# Substitutions in an antibody Fv against a Paraburkholderia DUF2442 protein

The surface this antibody Fv covers on its target, a DUF2442 domain-containing protein from Paraburkholderia, has two parts. An acidic loop and strand face the heavy chain, while a more hydrophobic, largely helical patch faces the light chain.

Target: MRGVVFDLRFDNTHLLLNLSDGQSVRFPLNWFPVLKAATATEREHFAISLDQQQLFWPEIDEDLNVAALL

Starting Fv: VH: EVQLVESGGGLVQPGKSLKLSCEASGFTFSKRHMHWVRQAPGRGLESVAYINNRGDAIKYADAVKGRFTVSRDNAKNLLFLQMNILKSEDTAMYYCARIKSSDSYWGQGTMVTVSS VL: DIQMTQSPSSLPASLGDRVTINCQASQDIYINLNWYQQKPGKAPKLLIYYTKALADGVPSRFSGSGSGRDSSFTISSLESEDIGSYYCQQDSSYTTTFGPGTKLEIK

The predicted pose of the binder on its target:
Amino acid sequence: MRGVVFDLRFDNTHLLLNLSDGQSVRFPLNWFPVLKAATATEREHFAISLDQQQLFWPEIDEDLNVAALL
Amino acid sequence: EVQLVESGGGLVQPGKSLKLSCEASGFTFSKRHMHWVRQAPGRGLESVAYINNRGDAIKYADAVKGRFTVSRDNAKNLLFLQMNILKSEDTAMYYCARIKSSDSYWGQGTMVTVSS
Amino acid sequence: DIQMTQSPSSLPASLGDRVTINCQASQDIYINLNWYQQKPGKAPKLLIYYTKALADGVPSRFSGSGSGRDSSFTISSLESEDIGSYYCQQDSSYTTTFGPGTKLEIK
């Protein structure tokens, strides 16, 4: 059973997601050119959906369906 | 319900201009980047223009650079394509589209025919 | 711009056949490959996004795979309603590019 997203952070090359089951997953930023090009401030302005399966960055029009990526 | 409704197509002579419009509803248009995609009769899909949510990042297909201008009016939920110096190879169905991952919203298209 | 190619351009097939369409990009597009179906006179319909994720309402006989520059699309058992044109499409940049299309016909 996959966990749902409760938190995220970035390093220089990856988006790192912490899941509710205690696992962490990493996605290369190269997969998300809009996020890769964004400023640190823009990346921090995200929202997590109520079901915790999607992430939104409204300022830069980026949406990630995390469930579909896992 | 998401709707995209294109208008402004028609028959036009080479060298002339047309302006296409697309009215969006059912989503927050001002927060979404948008595309124009065209399809010549019997041919494949060709992306024509991209404009981001703010209207400050714009890209064009090579075939239309310098002739076409995409713009948007976020207050009125309108997307535009100004087409100048039209050529016969611009004859196509023109679609207004929102394309991003699982987001795929297309209008019905508006036909532009460039013929002498 | 990222160039996209597809093969075959025309694909005659019989009902019940397993059908595969291939797509190549001119550079790495990572997971950002989608597949569209288009019926005559209609706007394109999204079938697959993120290389392999099914769009809502799409039957499980459709699938996608691939990585890097190469992707494929498969119909496990062709049905009559699957006739139409199929396009791969990349969205790994601010712009998008479609492949030239594959016309799927009953032979």

All structures and outcomes here are computed, and none has been tested experimentally. Numbering runs sequentially along each chain, and binder residues are marked heavy or light.

At the start, heavy Arg32 and Arg98 form salt bridges with target Asp61 and Asp63, and heavy Lys100 pairs with target Glu62. Light Tyr30 and Ile31 rest against target Trp31, and light Tyr49 and Tyr50 against target Ala68. Each trial modifies the incumbent, the best design so far, and is compared with it.

## Trial 1: heavy N53T, light Y30W

Heavy N53T with light Y30W is predicted to destabilize the complex greatly. Heavy Asn53 hydrogen-bonds to the backbone of target Glu59, and light Tyr30 lies against target Asn30 and Trp31. Threonine may lack the reach, or tryptophan may be too bulky, but the variant has no reliable pose to check.

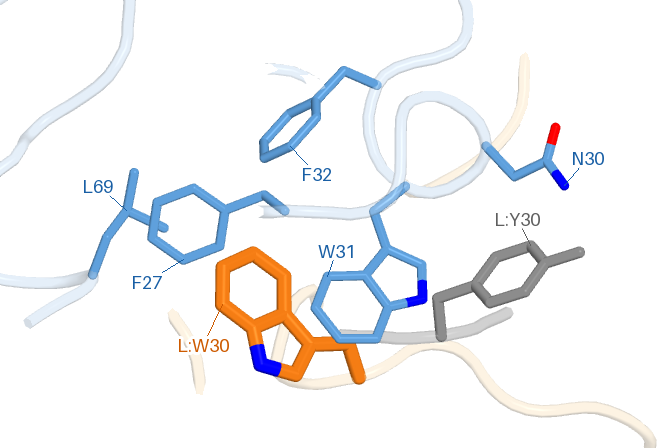
Light Y30W near target Asn30 and Trp31, with the old side chain gray, the new one orange and target residues blue. These views use one predicted model apiece and draw its polar contacts as dashes; some don't hold up in repeat predictions, and the text doesn't count them.

## Trial 2: heavy R32F/S101R, light S92A

Predicted affinity falls sharply with heavy R32F/S101R and light S92A. Phenylalanine cannot reproduce the salt bridges of heavy Arg32, a plausible cost, although the new pose is uncertain. Heavy Ser101 has no steady contact to lose, and light Ser92 only grazes target Pro33.

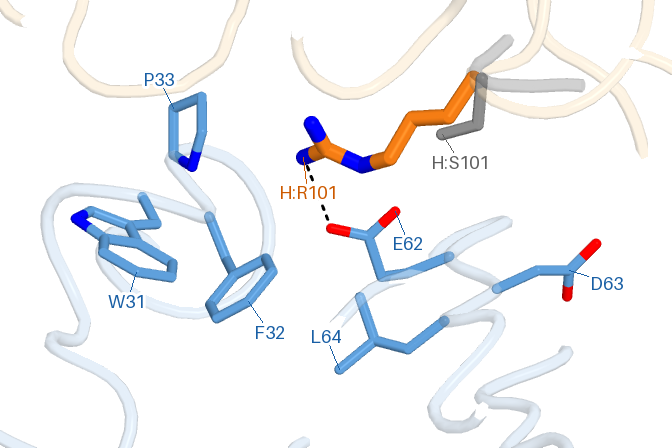
Heavy S101R near target Trp31, Glu62 and Asp63.

## Trial 3: heavy H33Y, light I31Y/Y94R

Heavy H33Y with light I31Y/Y94R comes out far behind in the prediction. Heavy His33 hydrogen-bonds to target Asp61, light Ile31 meets target Trp31, and light Tyr94 brushes target Val34 and Ala37. The larger tyrosines may crowd their sites, though the variant cannot be placed with confidence.

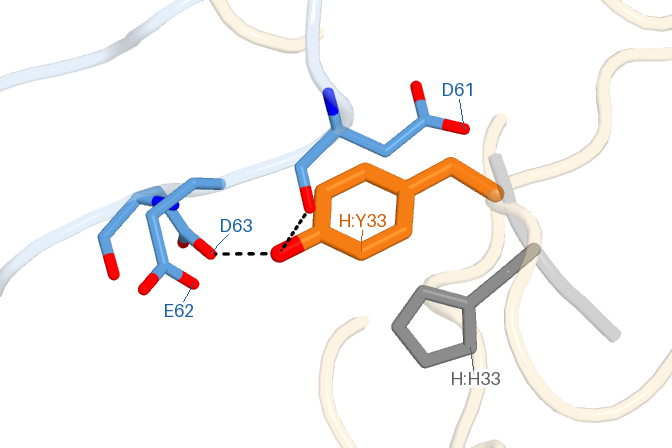
Heavy H33Y beside target Asp61, Glu62 and Asp63.

## Trial 4: heavy R32Y, light I31L

With heavy R32Y and light I31L, the Fv is predicted to bind much worse. Tyrosine removes a positive charge facing the target aspartates, while leucine shifts the side-chain branch beside target Trp31. Either could matter, and no dependable pose emerges.

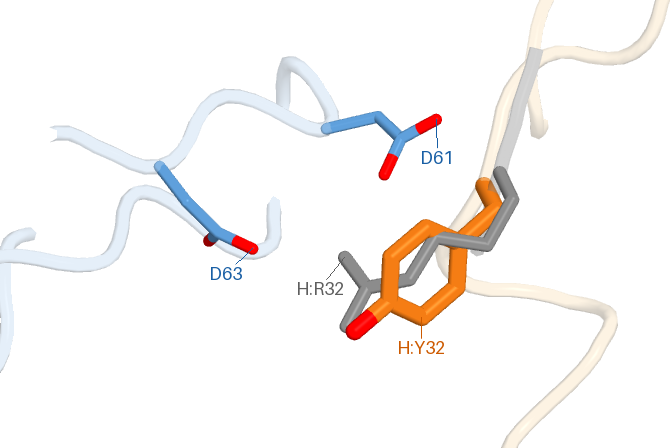
Heavy R32Y beside target Asp61 and Asp63.

## Trial 5: heavy K31R/R98S, light Y30R

Heavy K31R/R98S with light Y30R is predicted to diminish binding severely. Heavy Lys31 only skims target Pro58 and Asp61. Losing the salt bridges of heavy Arg98 or the ring of light Tyr30 seems the likelier cause, though the new contacts are unresolved.

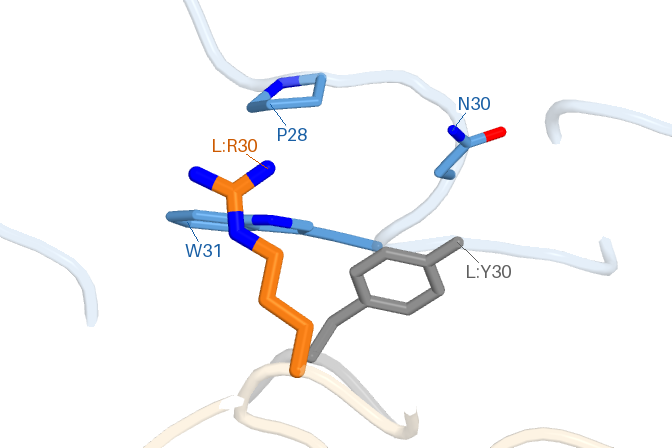
Light Y30R, overlaid on the earlier design's pose, near target Pro28, Asn30 and Trp31.

## Trial 6: heavy K31E, light I29V/S92Y

Predicted affinity rises with heavy K31E and light I29V/S92Y, and this variant becomes the incumbent. Glancing contacts turn into packing: heavy Glu31 against target Pro58, and light Tyr92 against target Pro33. Aromatic rings often sit well on proline, which may help. Light residue 29 stays out of steady contact.

Elsewhere, heavy Asn53 and light Tyr50 gain hydrogen bonds to the target backbone, at Pro58 and Asn65 respectively. No single substitution can take the credit.

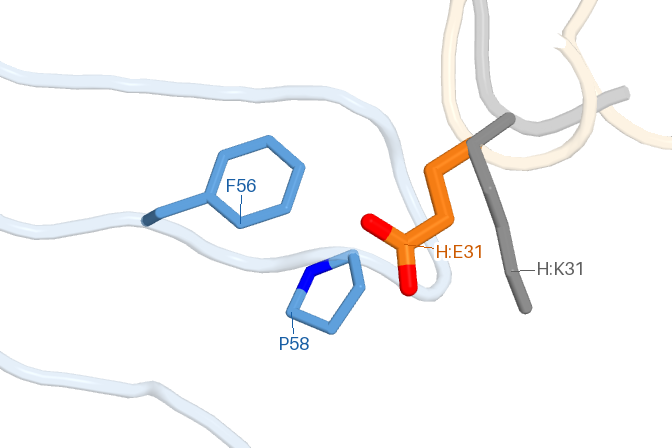
Heavy K31E beside target Phe56 and Pro58.

## Trial 7: heavy H33N, light Y94S/T96V

Heavy H33N with light Y94S/T96V is predicted to stabilize the complex, and all three are carried forward. Heavy Asn33 preserves histidine's hydrogen bonds and packing with target Asp61, suggesting that a compact amide suits this site. Light Ser94 gives up the tyrosine's packing on target Val34, and light residue 96 has no steady contact either way. These contacts do not explain the gain.

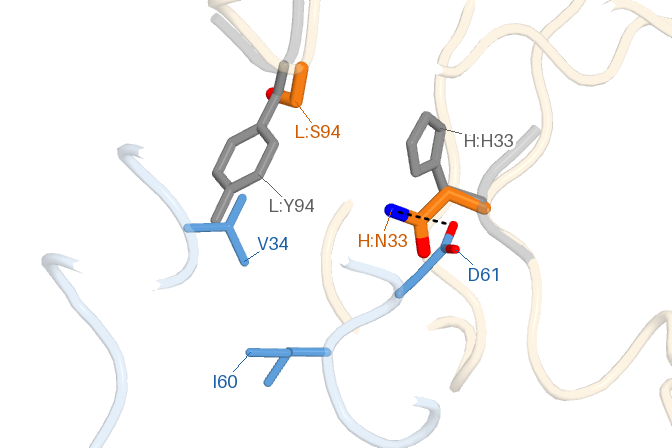
Heavy H33N and light Y94S with target Val34, Ile60 and Asp61.

## Trial 8: heavy R32P/S102G, light Y92M

Heavy R32P/S102G with light Y92M is predicted to bind far worse. In the incumbent, heavy Arg32 now leans on target Phe56, light Tyr92 covers target Pro33, and heavy Ser102 lacks a steady partner. Proline and glycine could disturb their loops, and methionine removes a ring, but the variant's pose is too uncertain to tell.

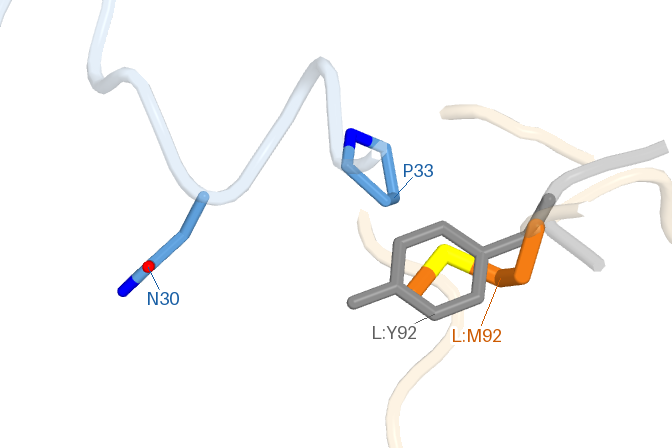
Light Y92M near target Asn30 and Pro33.

## Trial 9: heavy R54Y, light Y30L

Predicted affinity falls steeply with heavy R54Y and light Y30L. Heavy Arg54 only brushes target Glu59, though its charge may complement that acidic loop. Leucine may be a poor replacement for the flat ring of light Tyr30 against target Asn30 and Trp31. No trustworthy pose separates these possibilities.

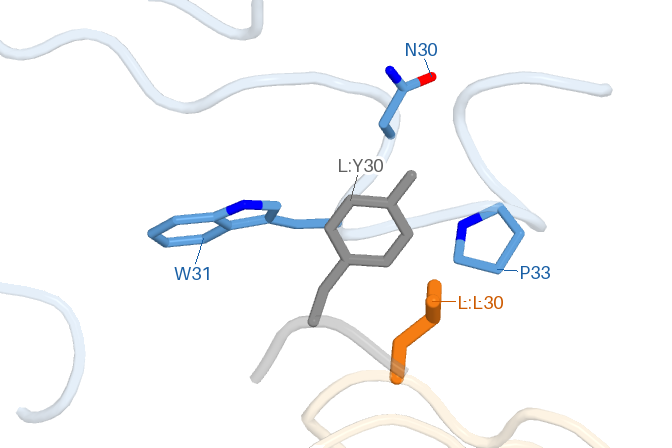
Light Y30L near target Asn30, Trp31 and Pro33.

## Trial 10: heavy N53S/R54Y, light A53V

Heavy N53S/R54Y with light A53V comes out behind in the prediction. Heavy Ser53 loses the asparagine's hydrogen bonds to the target backbone at Pro58 and Glu59, while heavy residue 54 remains marginal. Light Val53 packs more fully than alanine against target Ala68, apparently without making up the loss.

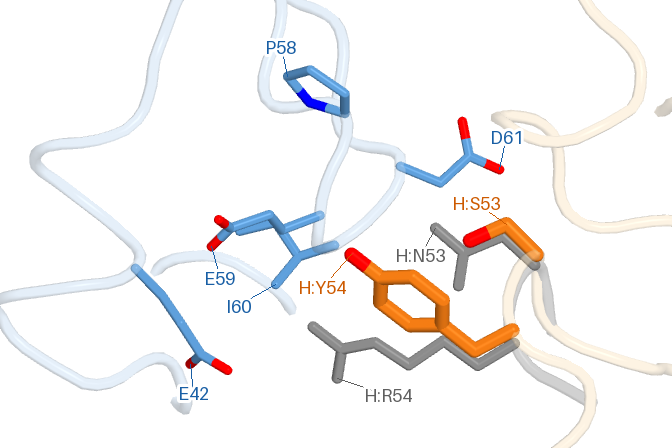
Heavy N53S/R54Y near target Pro58, Glu59 and Ile60.

## Trial 11: heavy R32Q/K100L/S102I

Heavy R32Q/K100L/S102I is predicted to destabilize the complex severely. Leucine cannot form the salt bridge from heavy Lys100 to target Glu62, and glutamine replaces the arginine resting on target Phe56. Heavy Ser102 has no steady contact at stake. The pose is unresolved, but removing positive charge opposite an acidic strand is a plausible cause.

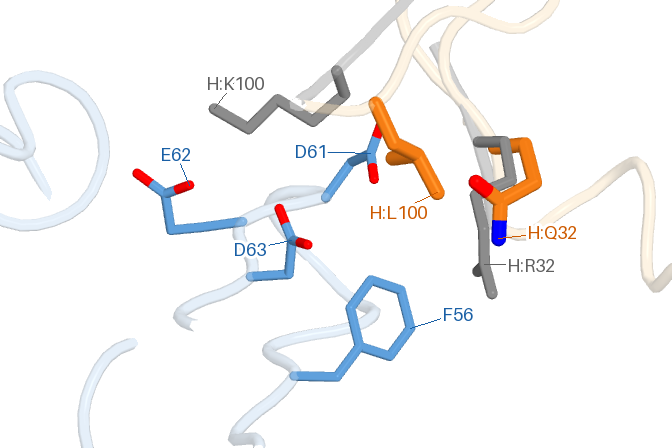
Heavy R32Q/K100L, overlaid on the earlier design's pose, near target Phe56, Asp61, Glu62 and Asp63.

## Trial 12: heavy R32K, light Y49R/Y50G

Heavy R32K with light Y49R/Y50G is predicted to diminish binding greatly. Light Tyr50 bonds to the backbone of target Asn65 and covers Asn65, Ala68 and Leu69, whereas glycine scarcely reaches Ala68. Light Arg49 lies against target Asn65 but loses the tyrosine's hydrogen bond there and its packing on Ala68.

Heavy Lys32 leaves target Phe56 and merely grazes Asp61, and heavy Glu31 and light Tyr30 also lose packing. New hydrogen bonds from heavy Ser101 and Ser102 to target Asp63 seemingly cannot compensate.

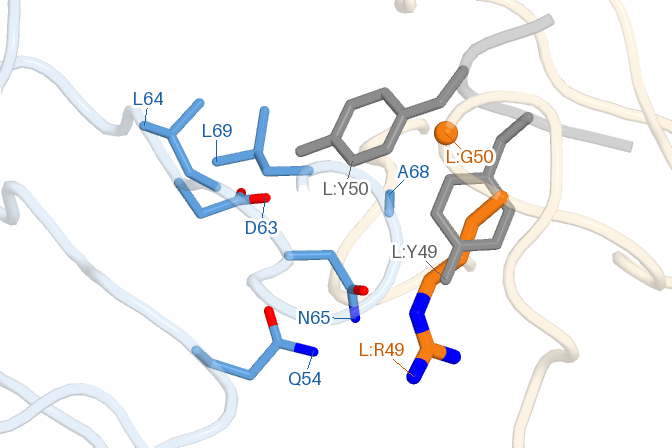
Light Y49R/Y50G near target Asn65, Ala68 and Leu69.

## Trial 13: light N32D/Y50I

Light N32D/Y50I comes out far behind in the prediction. Light Asn32 hydrogen-bonds to the backbone of target Trp31, and aspartate, which has no side-chain donor, loses that bond. Light Ile50 still covers target Ala68 and Leu69 but drops the packing and backbone bond at Asn65. Hydrophobic contact alone appears insufficient here.

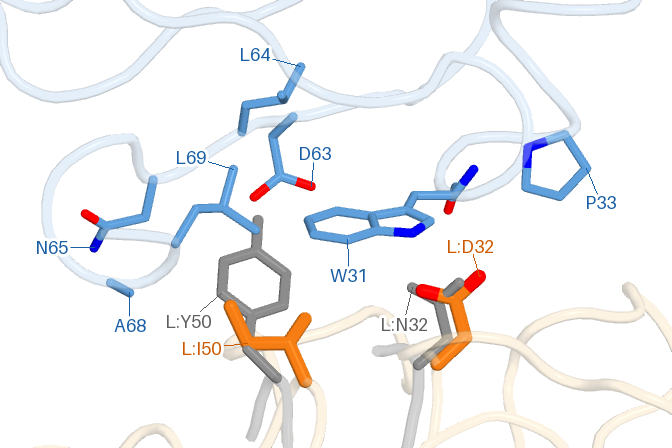
Light N32D/Y50I with target Trp31, Asn65, Ala68 and Leu69.

## Trial 14: light Y30T/I31F/Y49T

With light Y30T/I31F/Y49T, predicted affinity falls a long way. Threonine is probably too short to replace light Tyr30 against target Trp31, or light Tyr49 against target Asn65 and Ala68. Phenylalanine may also overfill the space of light Ile31. The variant's own contacts remain uncertain.

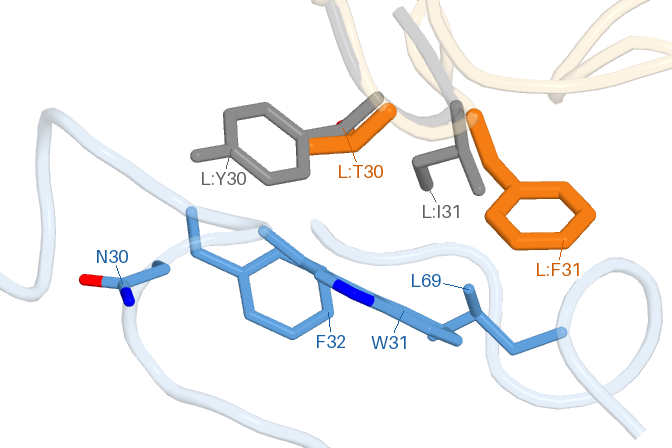
Light Y30T/I31F near target Asn30, Trp31 and Leu69.

## Trial 15: heavy R32V/N53M/R54K

Heavy R32V/N53M/R54K is predicted to bind much worse. Heavy Met53 trades backbone hydrogen bonds for packing on target Glu59 and Ile60, and heavy Lys54 has no steady contact. Heavy residues 31 and 32 both lose their packing on target Phe56. These losses appear to outweigh a regained salt bridge from heavy Arg98 to target Asp63.

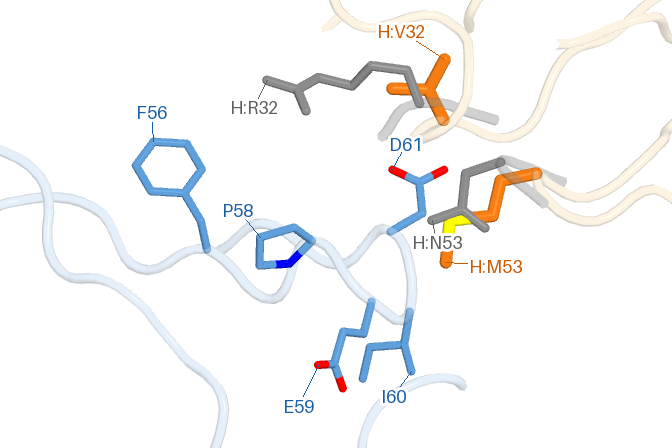
Heavy R32V/N53M near target Phe56, Glu59, Ile60 and Asp61.

## Trial 16: heavy A57E, light T51I

Heavy A57E with light T51I is predicted to boost binding, giving a new incumbent. Neither position touches the target steadily, before or after, but light Ile31 gains packing against target Leu69. An indirect adjustment of the loops is possible, though the contacts do not show which substitution is responsible.

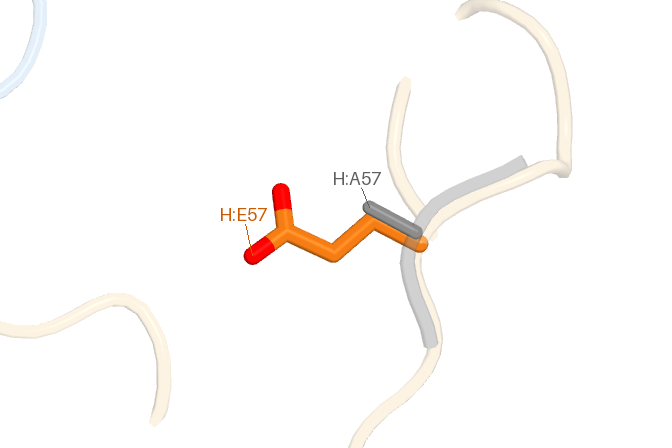
Heavy A57E, with no target residue close enough to draw.

## Trial 17: heavy I58T/S101N/S102D

Heavy I58T/S101N/S102D comes out about level in the prediction, so the incumbent stays. Heavy Asp102 hydrogen-bonds to target Asn65, which serine only brushed, but also brings a negative charge near target Asp63. The effects may cancel. Heavy residues 58 and 101 remain without steady contacts.

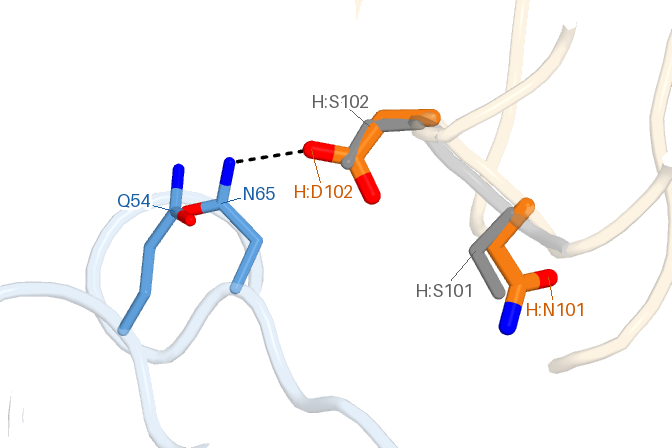
Heavy S101N/S102D near target Gln54 and Asn65.

## The resulting design

The best design is that of trial 16, carrying heavy K31E/H33N/A57E and light I29V/T51I/S92Y/Y94S/T96V. It is predicted to bind far better than the starting Fv, and its interface is modelled with confidence.

Final Fv: VH: EVQLVESGGGLVQPGKSLKLSCEASGFTFSERNMHWVRQAPGRGLESVAYINNRGDEIKYADAVKGRFTVSRDNAKNLLFLQMNILKSEDTAMYYCARIKSSDSYWGQGTMVTVSS VL: DIQMTQSPSSLPASLGDRVTINCQASQDVYINLNWYQQKPGKAPKLLIYYIKALADGVPSRFSGSGSGRDSSFTISSLESEDIGSYYCQQDYSSTVTFGPGTKLEIK

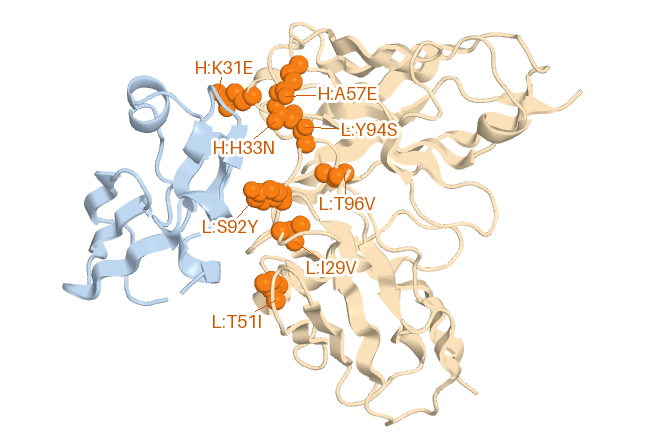
The whole final complex, with the target pale blue, the binder pale orange and side chains that differ from the start as orange spheres.

## What this target wants from a binder

Since substitutions come in groups, preferences at single positions are inferences. Along the acidic strand, the predictions favor positive partners: heavy Arg98 for target Asp61 and Asp63, and heavy Lys100 for target Glu62. They also favor keeping heavy Arg32. Every variant replacing it, even with lysine, comes out far behind, although the final contacts do not explain why.

Compact amides suit the hydrogen-bonding sites: heavy Asn33 at target Asp61, heavy Asn53 at the backbone of target Pro58 and Glu59, and light Asn32 at the backbone of target Trp31.

On the helical patch, the predictions favor tyrosines at light 30, 49, 50 and 92, with light Ile31 against target Trp31 and Leu69. Predicted gains accompany fuller packing at the margins, as with heavy Glu31 on target Pro58, and changes outside direct contact.

The predictions argue against stripping positive charges that face the acidic strand, replacing those light-chain tyrosines, or giving up hydrogen bonds to the target backbone for hydrophobic bulk.